Side-chain replacements in a nanobody against S-adenosylmethionine tRNA ribosyltransferase

The target is S-adenosylmethionine tRNA ribosyltransferase from Pseudomonadota, possibly a single domain of it, with this sequence: MIHPDDVIASRVLQLLEQRAIGASICPSEVARSLEQEEPAWRALMPEVRRVARALAAAQIIDLTQGDVRLDPDSEPEGPIRLRRGAHFKHP

The binder is a nanobody (VHH), and its starting sequence is: QLQLVESGGGLVQAGGSLRLSCTASGSVDVMGWFRQGPGKEREFVAVIFVEFNFPYYVDSVKGRFTISRDNAKNTLYLQMNSLKSEDTAVYYCAAYRSAPRTNDYYWGKGTRVTVSS

A model of the two together, with the target as the first chain:
């Protein structure tokens, strides 16, 4: 199933808002919230990562690996985390 | 090099409206507005993602400001309604252009908005 980018972006922000300010989520949490079955949510993962990079470019979220903040254009190996960024809902 | 040219600033009475424009000289992935009031740090106002219609605003302007883009003119707009004295600032257009291994952020020179009571 194809999900519009604005739906994916809204879900990222919603999930982060529901967590404590310093908490993080992984991209698969976003995908699983949109699709119940593993083949379907796994197929969403490239789009979730693309939308997350766009949000990070606007500094609405941060992409991290461990304690390291990632460049939005980077293509890191291994799992990443999404966190509230400098421009998340509050200046 | 990408250039951003703002216009539309001026003096307006509280409760009034202004529309800011920003024209980019080339393609961009994200565009937005920031502002810096007297004696304050520069703050985020609004952003729009060029590939998808997702505007995002700081809470203090929600419902009063609308960000939009005319793709044919490569121009970003900020419609500012119900202006308040605290909206007085220099407004900066900002853009992000994706490039490998660099943060390619671009800034305009700013356009001044003064809201008088």
């Amino acid at each position: 199933m194809i999900h519009p980018d604005d739906v994916i972006a809204s879900r990222v922000l919603q999930l982060l808002e529901q967590r404590a300010i310093g908490a993080s989520i992984c991209p698969s949490e976003v995908a699983r919230s949109l699709e119940q079955e593993e083949p379907a949510w796994r197929a969403l993962m490239p789009e979730v990562r693309r939308v997350a990079r766009a949000l990070a470019a606007a500094q609405i979220i941060d992409l991290t690996q461990g304690d390291v903040r990632l460049d939005p254009d980077s293509e890191p190996e291994g799992p990443i985390r999404l966190r509230r960024g400098a421009h998340f809902k509050h200046p | 090099q990408l250039q951003l040219v703002e216009s539309g600033g001026g003096l307006v009475q509280a409760g009034g409206s202004l529309r800011l424009s920003c024209t980019a000289s080339g393609s961009v992935d994200v565009m937005g507005w920031f502002r810096q009031g007297p004696g304050k740090e520069r703050e985020f106002v609004a952003v729009i993602f060029v590939e998808f219609n997702f505007p995002y605003y700081v809470d203090s302007v929600k419902g009063r400001f609308t960000i939009s883009r005319d793709n044919a003119k490569n121009t970003l707009y900020l419609q500012m309604n119900s202006l308040k004295s605290e909206d007085t600032a220099v407004y900066y257009c900002a853009a992000y252009r994706s490039a490998p291994r660099t943060n390619d952020y671009y800034w305009g020179k700013g356009t001044r908005v003064t809201v008088s009571s």

The site is largely helical. One stretch of the target contributes D5, D6, A9, S10 and L13, and another contributes R50, V51, A54, L55, A57 and A58. Loops add Q59 and I60, the segment from D71 to D73, and the segment from H87 to H90. Residues are numbered sequentially along each chain, so binder positions do not follow a standard antibody scheme.

All structures and effects on binding described here are computed predictions, and none has been measured. Each trial alters the current lead, meaning the best design so far, and is judged against it. The starting design is the first to hold that place, although it has no reliably predicted position on the target.

Trial 1 makes the replacement Y105→M, near the end of the binder's third hypervariable loop (CDR3), and the result is a predicted loss. Methionine exchanges an aromatic ring and its hydroxyl for a flexible, nonpolar chain. Neither design is placed with enough certainty to tie the loss to a contact, and Y105 stays.

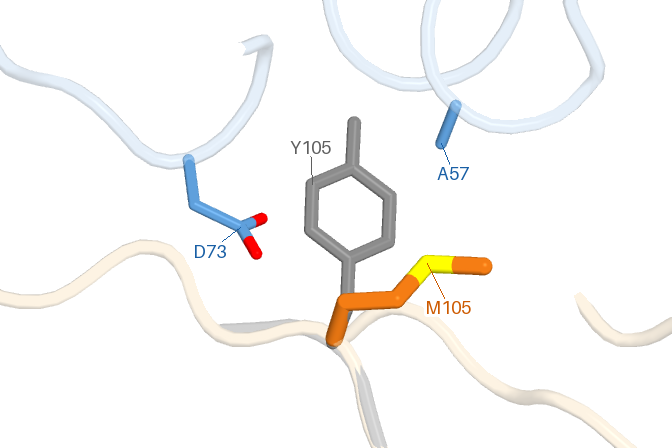
Y105→M is shown near target A57 and D73 with the designs superimposed, the old side chain in gray, the new one in orange and the target's residues in blue. Throughout, dashed lines are the polar contacts of just the one model drawn; some don't hold up in repeat predictions, and the text doesn't count them.

In trial 2 the same position receives Y105→F, and the modelled interface deteriorates. Phenylalanine keeps the ring and gives up only the hydroxyl. Since methionine also lacks that group, the hydroxyl may be useful here, but the docking remains too uncertain to identify a partner for it.

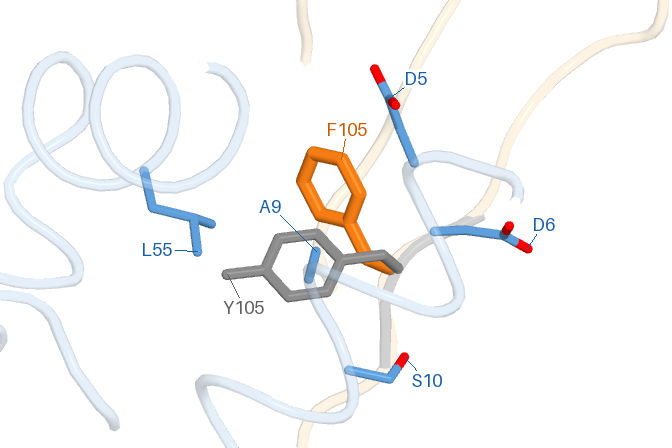
Y105→F is shown in an overlay of the designs, with target D5, D6, A9, S10 and L55.

Trial 3 combines F54→V in CDR2 with N103→Y in CDR3, for a predicted loss. One replacement shrinks a hydrophobic side chain, while the other puts a large ring in place of a small amide. There are no dependable contacts to compare, and the effect cannot be assigned to either alone.

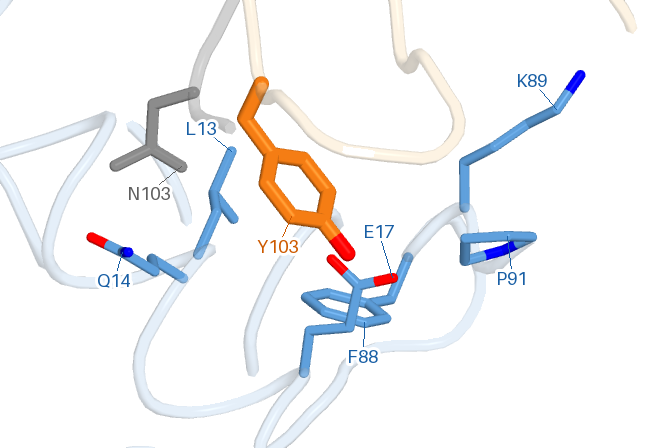
N103→Y is shown with the designs superimposed, alongside target L13, Q14, E17, F88, K89 and P91.

With F49→E in trial 4, the modelled interface deteriorates. This position near the start of CDR2 goes from a hydrophobic ring to a carboxylate, which would be costly to bury. That explanation is only a chemical inference, because neither design settles convincingly on the target.

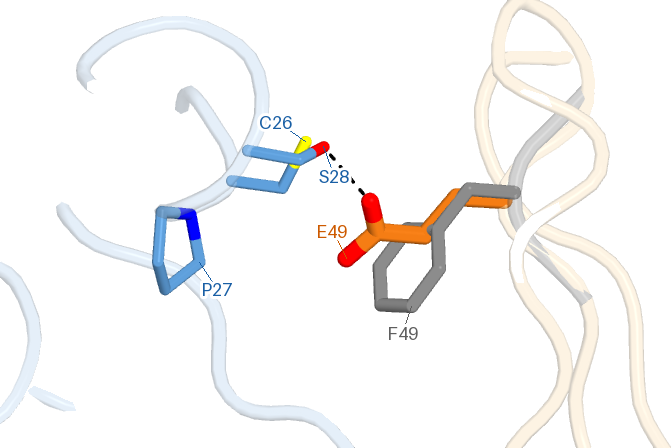
An overlay of the designs shows F49→E with target C26, P27 and S28.

Trial 5 pairs A99→G with N103→L, both in CDR3, and gives a predicted loss. Glycine allows the backbone more conformations, and leucine replaces a polar amide with a hydrocarbon of similar size. The binder's placement is still unresolved, so contacts cannot explain the result, and the pair is set aside.

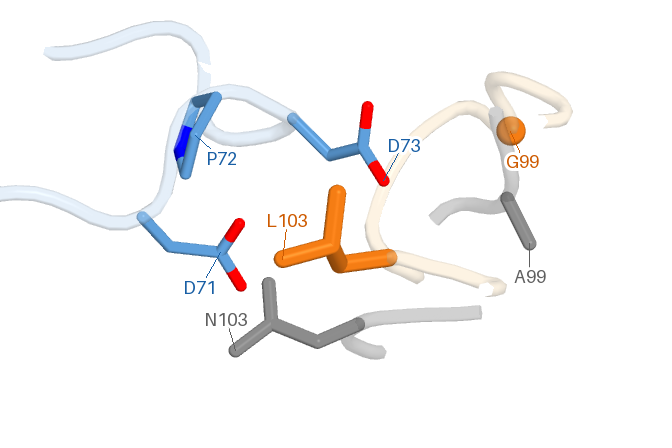
A99→G and N103→L are shown with target D71, P72 and D73.

Trial 6 alters both ends of CDR3 through Y96→H and Y105→V, and the modelled interface deteriorates. Each tyrosine gives way to a smaller side chain without a hydroxyl. The outcome agrees with the earlier replacements at position 105, though the share due to H96 is unknown and no trustworthy geometry is available.

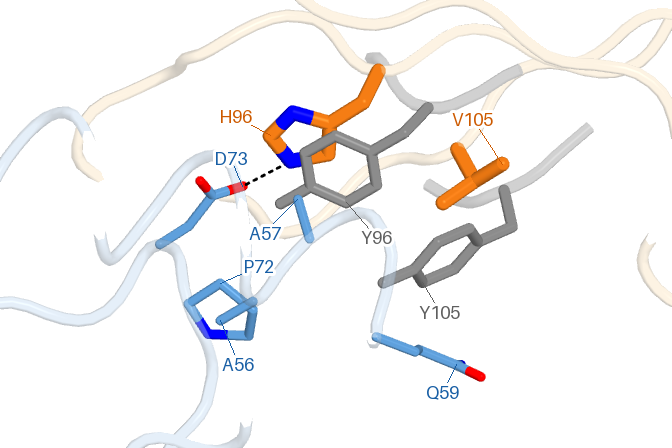
Y96→H and Y105→V are shown with target A56, A57, Q59, P72 and D73.

In trial 7, N53→K in CDR2 brings a predicted loss. A short, neutral side chain becomes long and positively charged. Although the site has several acidic residues, adding a positive charge here does not help, and the uncertain models offer no structural reason.

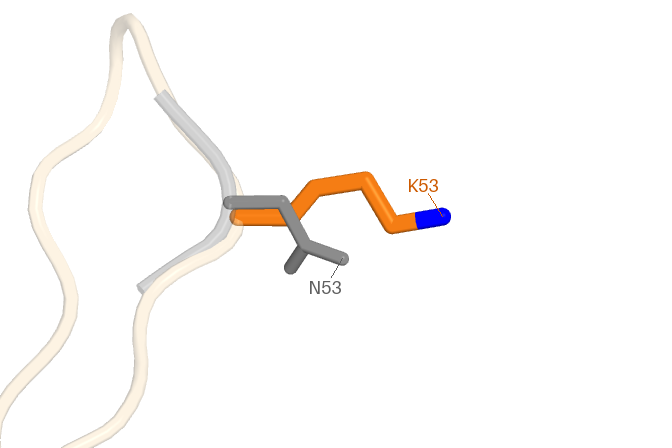
N53→K is shown with the designs superimposed and no target residue near enough to draw.

Trial 8 introduces Y56→E just beyond CDR2, and the modelled interface deteriorates. As at position 49, an aromatic residue becomes an acid. Either the missing ring or the added charge could be responsible, and without a settled binding geometry the two cannot be told apart.

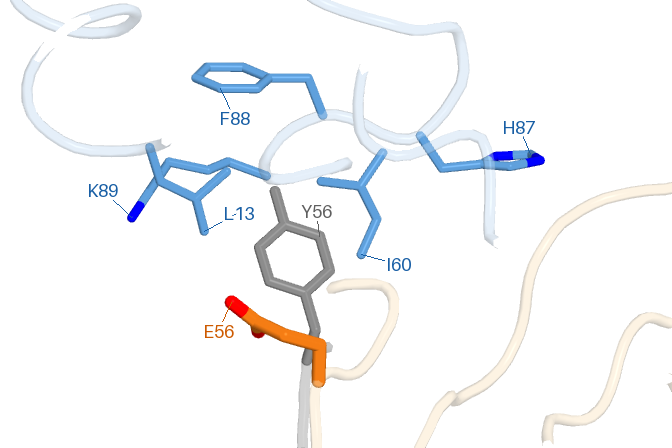
Y56→E is shown with target L13, I60, H87, F88 and K89.

Y96→V, the replacement in trial 9, yields a predicted loss. Position 96 changes alone this time, which suggests that the reach, ring or hydroxyl of tyrosine offers something a short, branched side chain cannot. The contacts remain undefined, and the starting design is still the current lead.

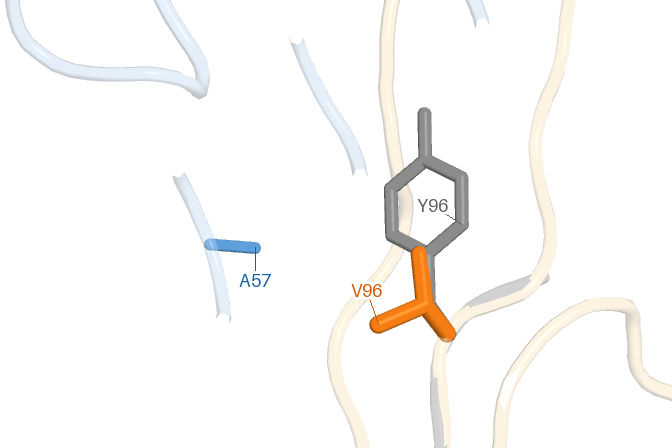
An overlay of the designs shows Y96→V beside target A57.

Trial 10 combines A99→G and P100→S in the middle of CDR3, and the modelled interface improves. The binder now has a credible position on the target. The backbone of its G99 forms a hydrogen bond to target D73, while S100 only grazes that residue. Removing alanine's methyl group and proline's constraining ring plausibly lets the loop turn its backbone toward the aspartate. Neither replacement is tested alone, however, and A99→G was also part of the unsuccessful pair in trial 5, so the credit belongs to the combination. Both are carried forward in the current lead.

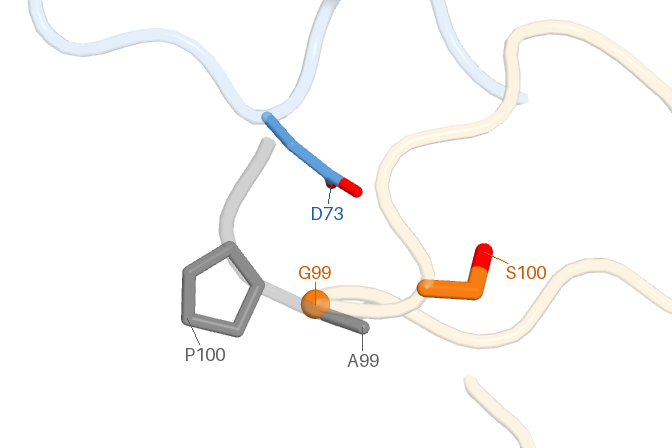
A99→G and P100→S are shown with target D73.

Trial 11 applies N103→D and Y105→L, with a large predicted loss. In the current lead, binder N103 rests against target D71, and binder Y105 forms a hydrogen bond to the backbone of target A58. The variant can no longer be placed reliably. An aspartate at 103 would put negative charge beside D71, and the leucine side chain cannot form a hydrogen bond. Either could contribute, and neither replacement is kept.

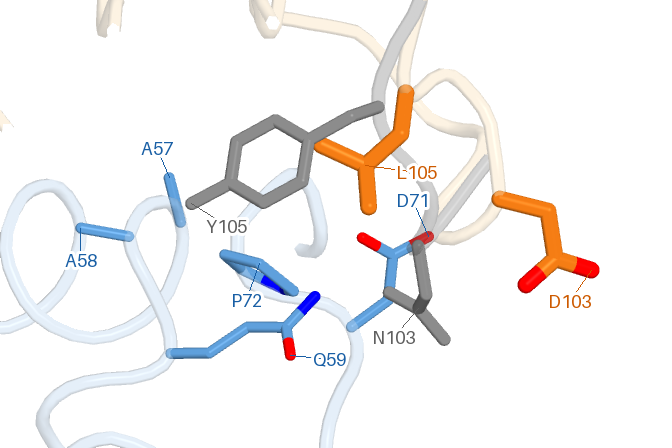
N103→D and Y105→L are shown in an overlay of the designs, with target A57, A58, Q59, D71 and P72.

The modelled interface deteriorates with S98→H in trial 12. In the current lead, this CDR3 serine is hydrogen-bonded to target D73, whereas with histidine the whole docking becomes uncertain. A small residue seems to suit the loop's close approach to the aspartate, and an imidazole ring may be too bulky to reproduce that arrangement. S98 is retained.

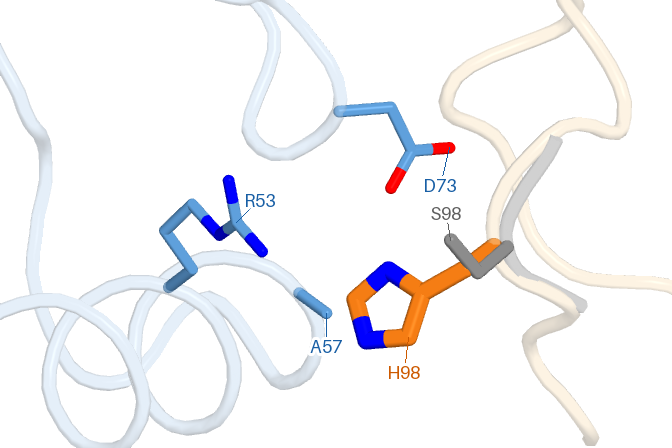
S98→H is shown with target R53, A57 and D73.

Trial 13 tests N103→H and produces a predicted gain. Asparagine lies against target D71, whereas histidine makes only marginal contact with it, so the contacts do not account for the improvement. Histidine can donate a hydrogen bond and can carry a positive charge, both reasonable properties near an acidic loop. Tyrosine, leucine and aspartate were each tried here only alongside another replacement, which prevents a clean comparison. H103 joins G99 and S100 in the current lead.

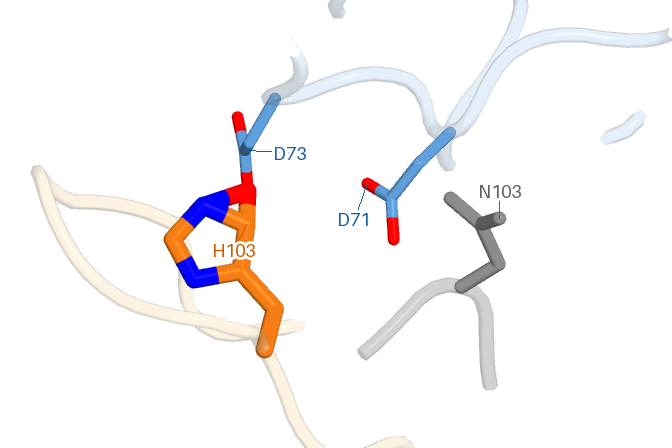
N103→H is shown with the designs superimposed, next to target D71 and D73.

In trial 14, F49→I gives a large predicted gain. The binder's phenylalanine lies against target A54, L55, A58 and I60, and isoleucine keeps all of these except I60. Other binder residues adjust, with V47 taking up contact with target I60 and V30 meeting target A57. Not every shift looks favorable, since binder F54 loses contact with target S10 and binder E51 comes close to the similarly charged target D5.

A reasonable inference is that the smaller, branched side chain preserves hydrophobic contact with the helix while letting neighboring parts of the binder settle against it. Reduced size alone is unlikely to be enough, given the predicted loss with glutamate at this position in the starting design. I49 is carried forward.

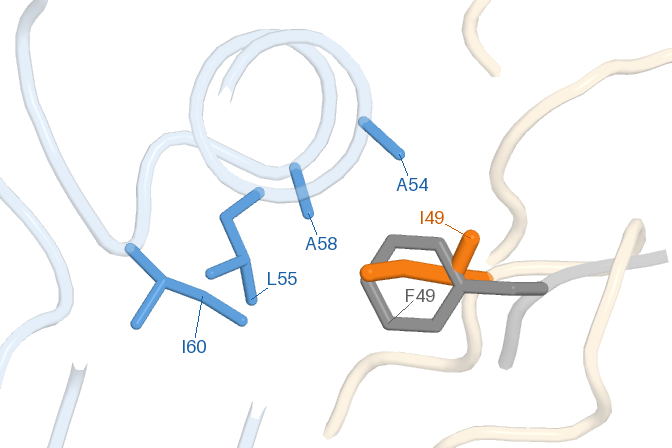
F49→I is shown with target A54, L55, A58 and I60.

Trial 15 makes Y56→W, and the modelled interface is essentially unchanged in quality. Both rings sit against target L13, I60 and F88. Tyrosine also contacts target K89 and forms a hydrogen bond to its backbone, while tryptophan bonds instead to the backbone of target H87 and F88. Binder D59 loses its contact with K89 as well. The new interactions appear to offset those given up, suggesting that either large aromatic with a polar group can serve here. The current lead keeps Y56.

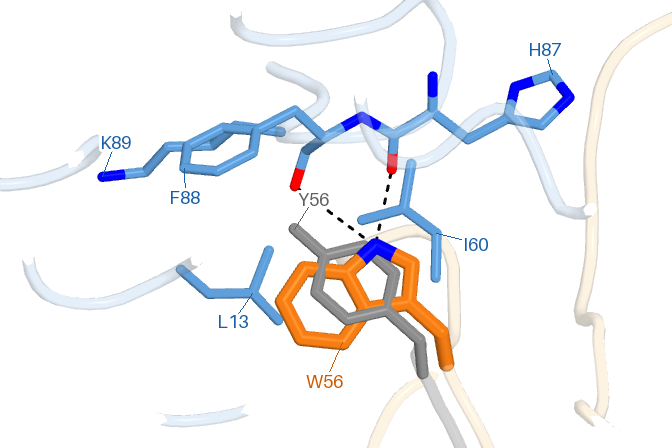
Y56→W is shown with target L13, I60, H87, F88 and K89.

With F54→N in trial 16, the modelled interface deteriorates sharply. In the current lead, this CDR2 phenylalanine spans both helical stretches of the site, touching target D6, A9 and L13 in one and L55 in the other. The asparagine variant has no dependable placement. A small polar amide probably cannot cover this mostly nonpolar surface. The predicted loss in trial 3, which included valine here, is compatible with a need for bulk, although that trial also changed position 103. F54 stays.

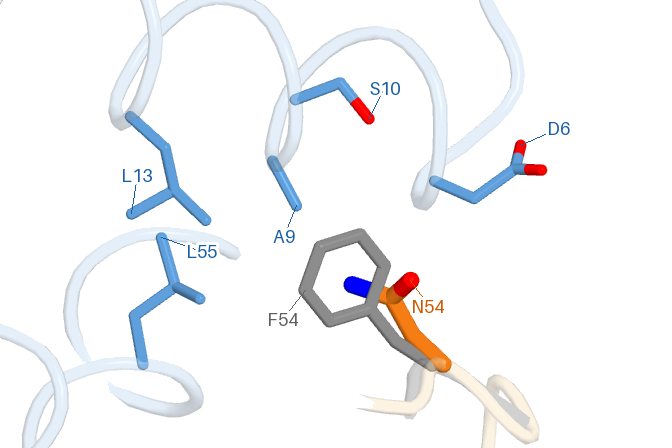
An overlay of the designs shows F54→N with target D6, A9, S10, L13 and L55.

The best design of the series is the one from trial 14, which carries F49→I, A99→G, P100→S and N103→H. It represents a large predicted gain over the start, and its interface is modelled with confidence. Its sequence is: QLQLVESGGGLVQAGGSLRLSCTASGSVDVMGWFRQGPGKEREFVAVIIVEFNFPYYVDSVKGRFTISRDNAKNTLYLQMNSLKSEDTAVYYCAAYRSGSRTHDYYWGKGTRVTVSS

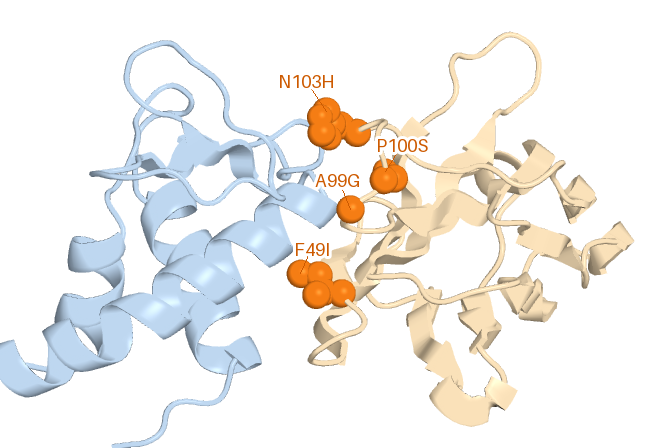
The whole final complex is shown with the target in pale blue, the binder in pale orange and the side chains that differ from the start as orange spheres.

Against this target, the predictions favor a binder that covers the helices with well-fitted hydrophobic side chains. At binder position 49, facing target A54, L55 and A58, they prefer isoleucine to the larger phenylalanine, with binder V30 and V47 extending the contact to target A57 and I60. At position 54 they favor keeping phenylalanine, and at position 56 they accept tyrosine or tryptophan, which cover target L13, I60 and F88 while bonding to nearby backbone. In the final model, binder F52 also lies against target D5, V51 and A54, the framework residues F34 and F44 meet target H87, and binder E51 forms a salt bridge with target R50. No trial tests the importance of those residues, or of V30 and V47.

At the target's acidic loop, the predictions favor small residues and hydrogen bond donors in CDR3. The binder's S98, G99 and S100 suit the approach to target D73, to which Y96 and the G99 backbone are hydrogen-bonded in the final model. Histidine is preferred to asparagine at 103, and in that model it both rests against target D71 and forms a hydrogen bond with it. Tyrosine is preferred at 105, where it now bonds to the backbone of target A57 and contacts Q59.

The predictions argue against glutamate at binder positions 49 and 56, a small polar residue at 54, lysine at 53, a bulky residue such as histidine at 98, and giving up the tyrosines at 96 and 105. Negative charge facing target D71 also looks unfavorable, although that inference rests on a paired replacement.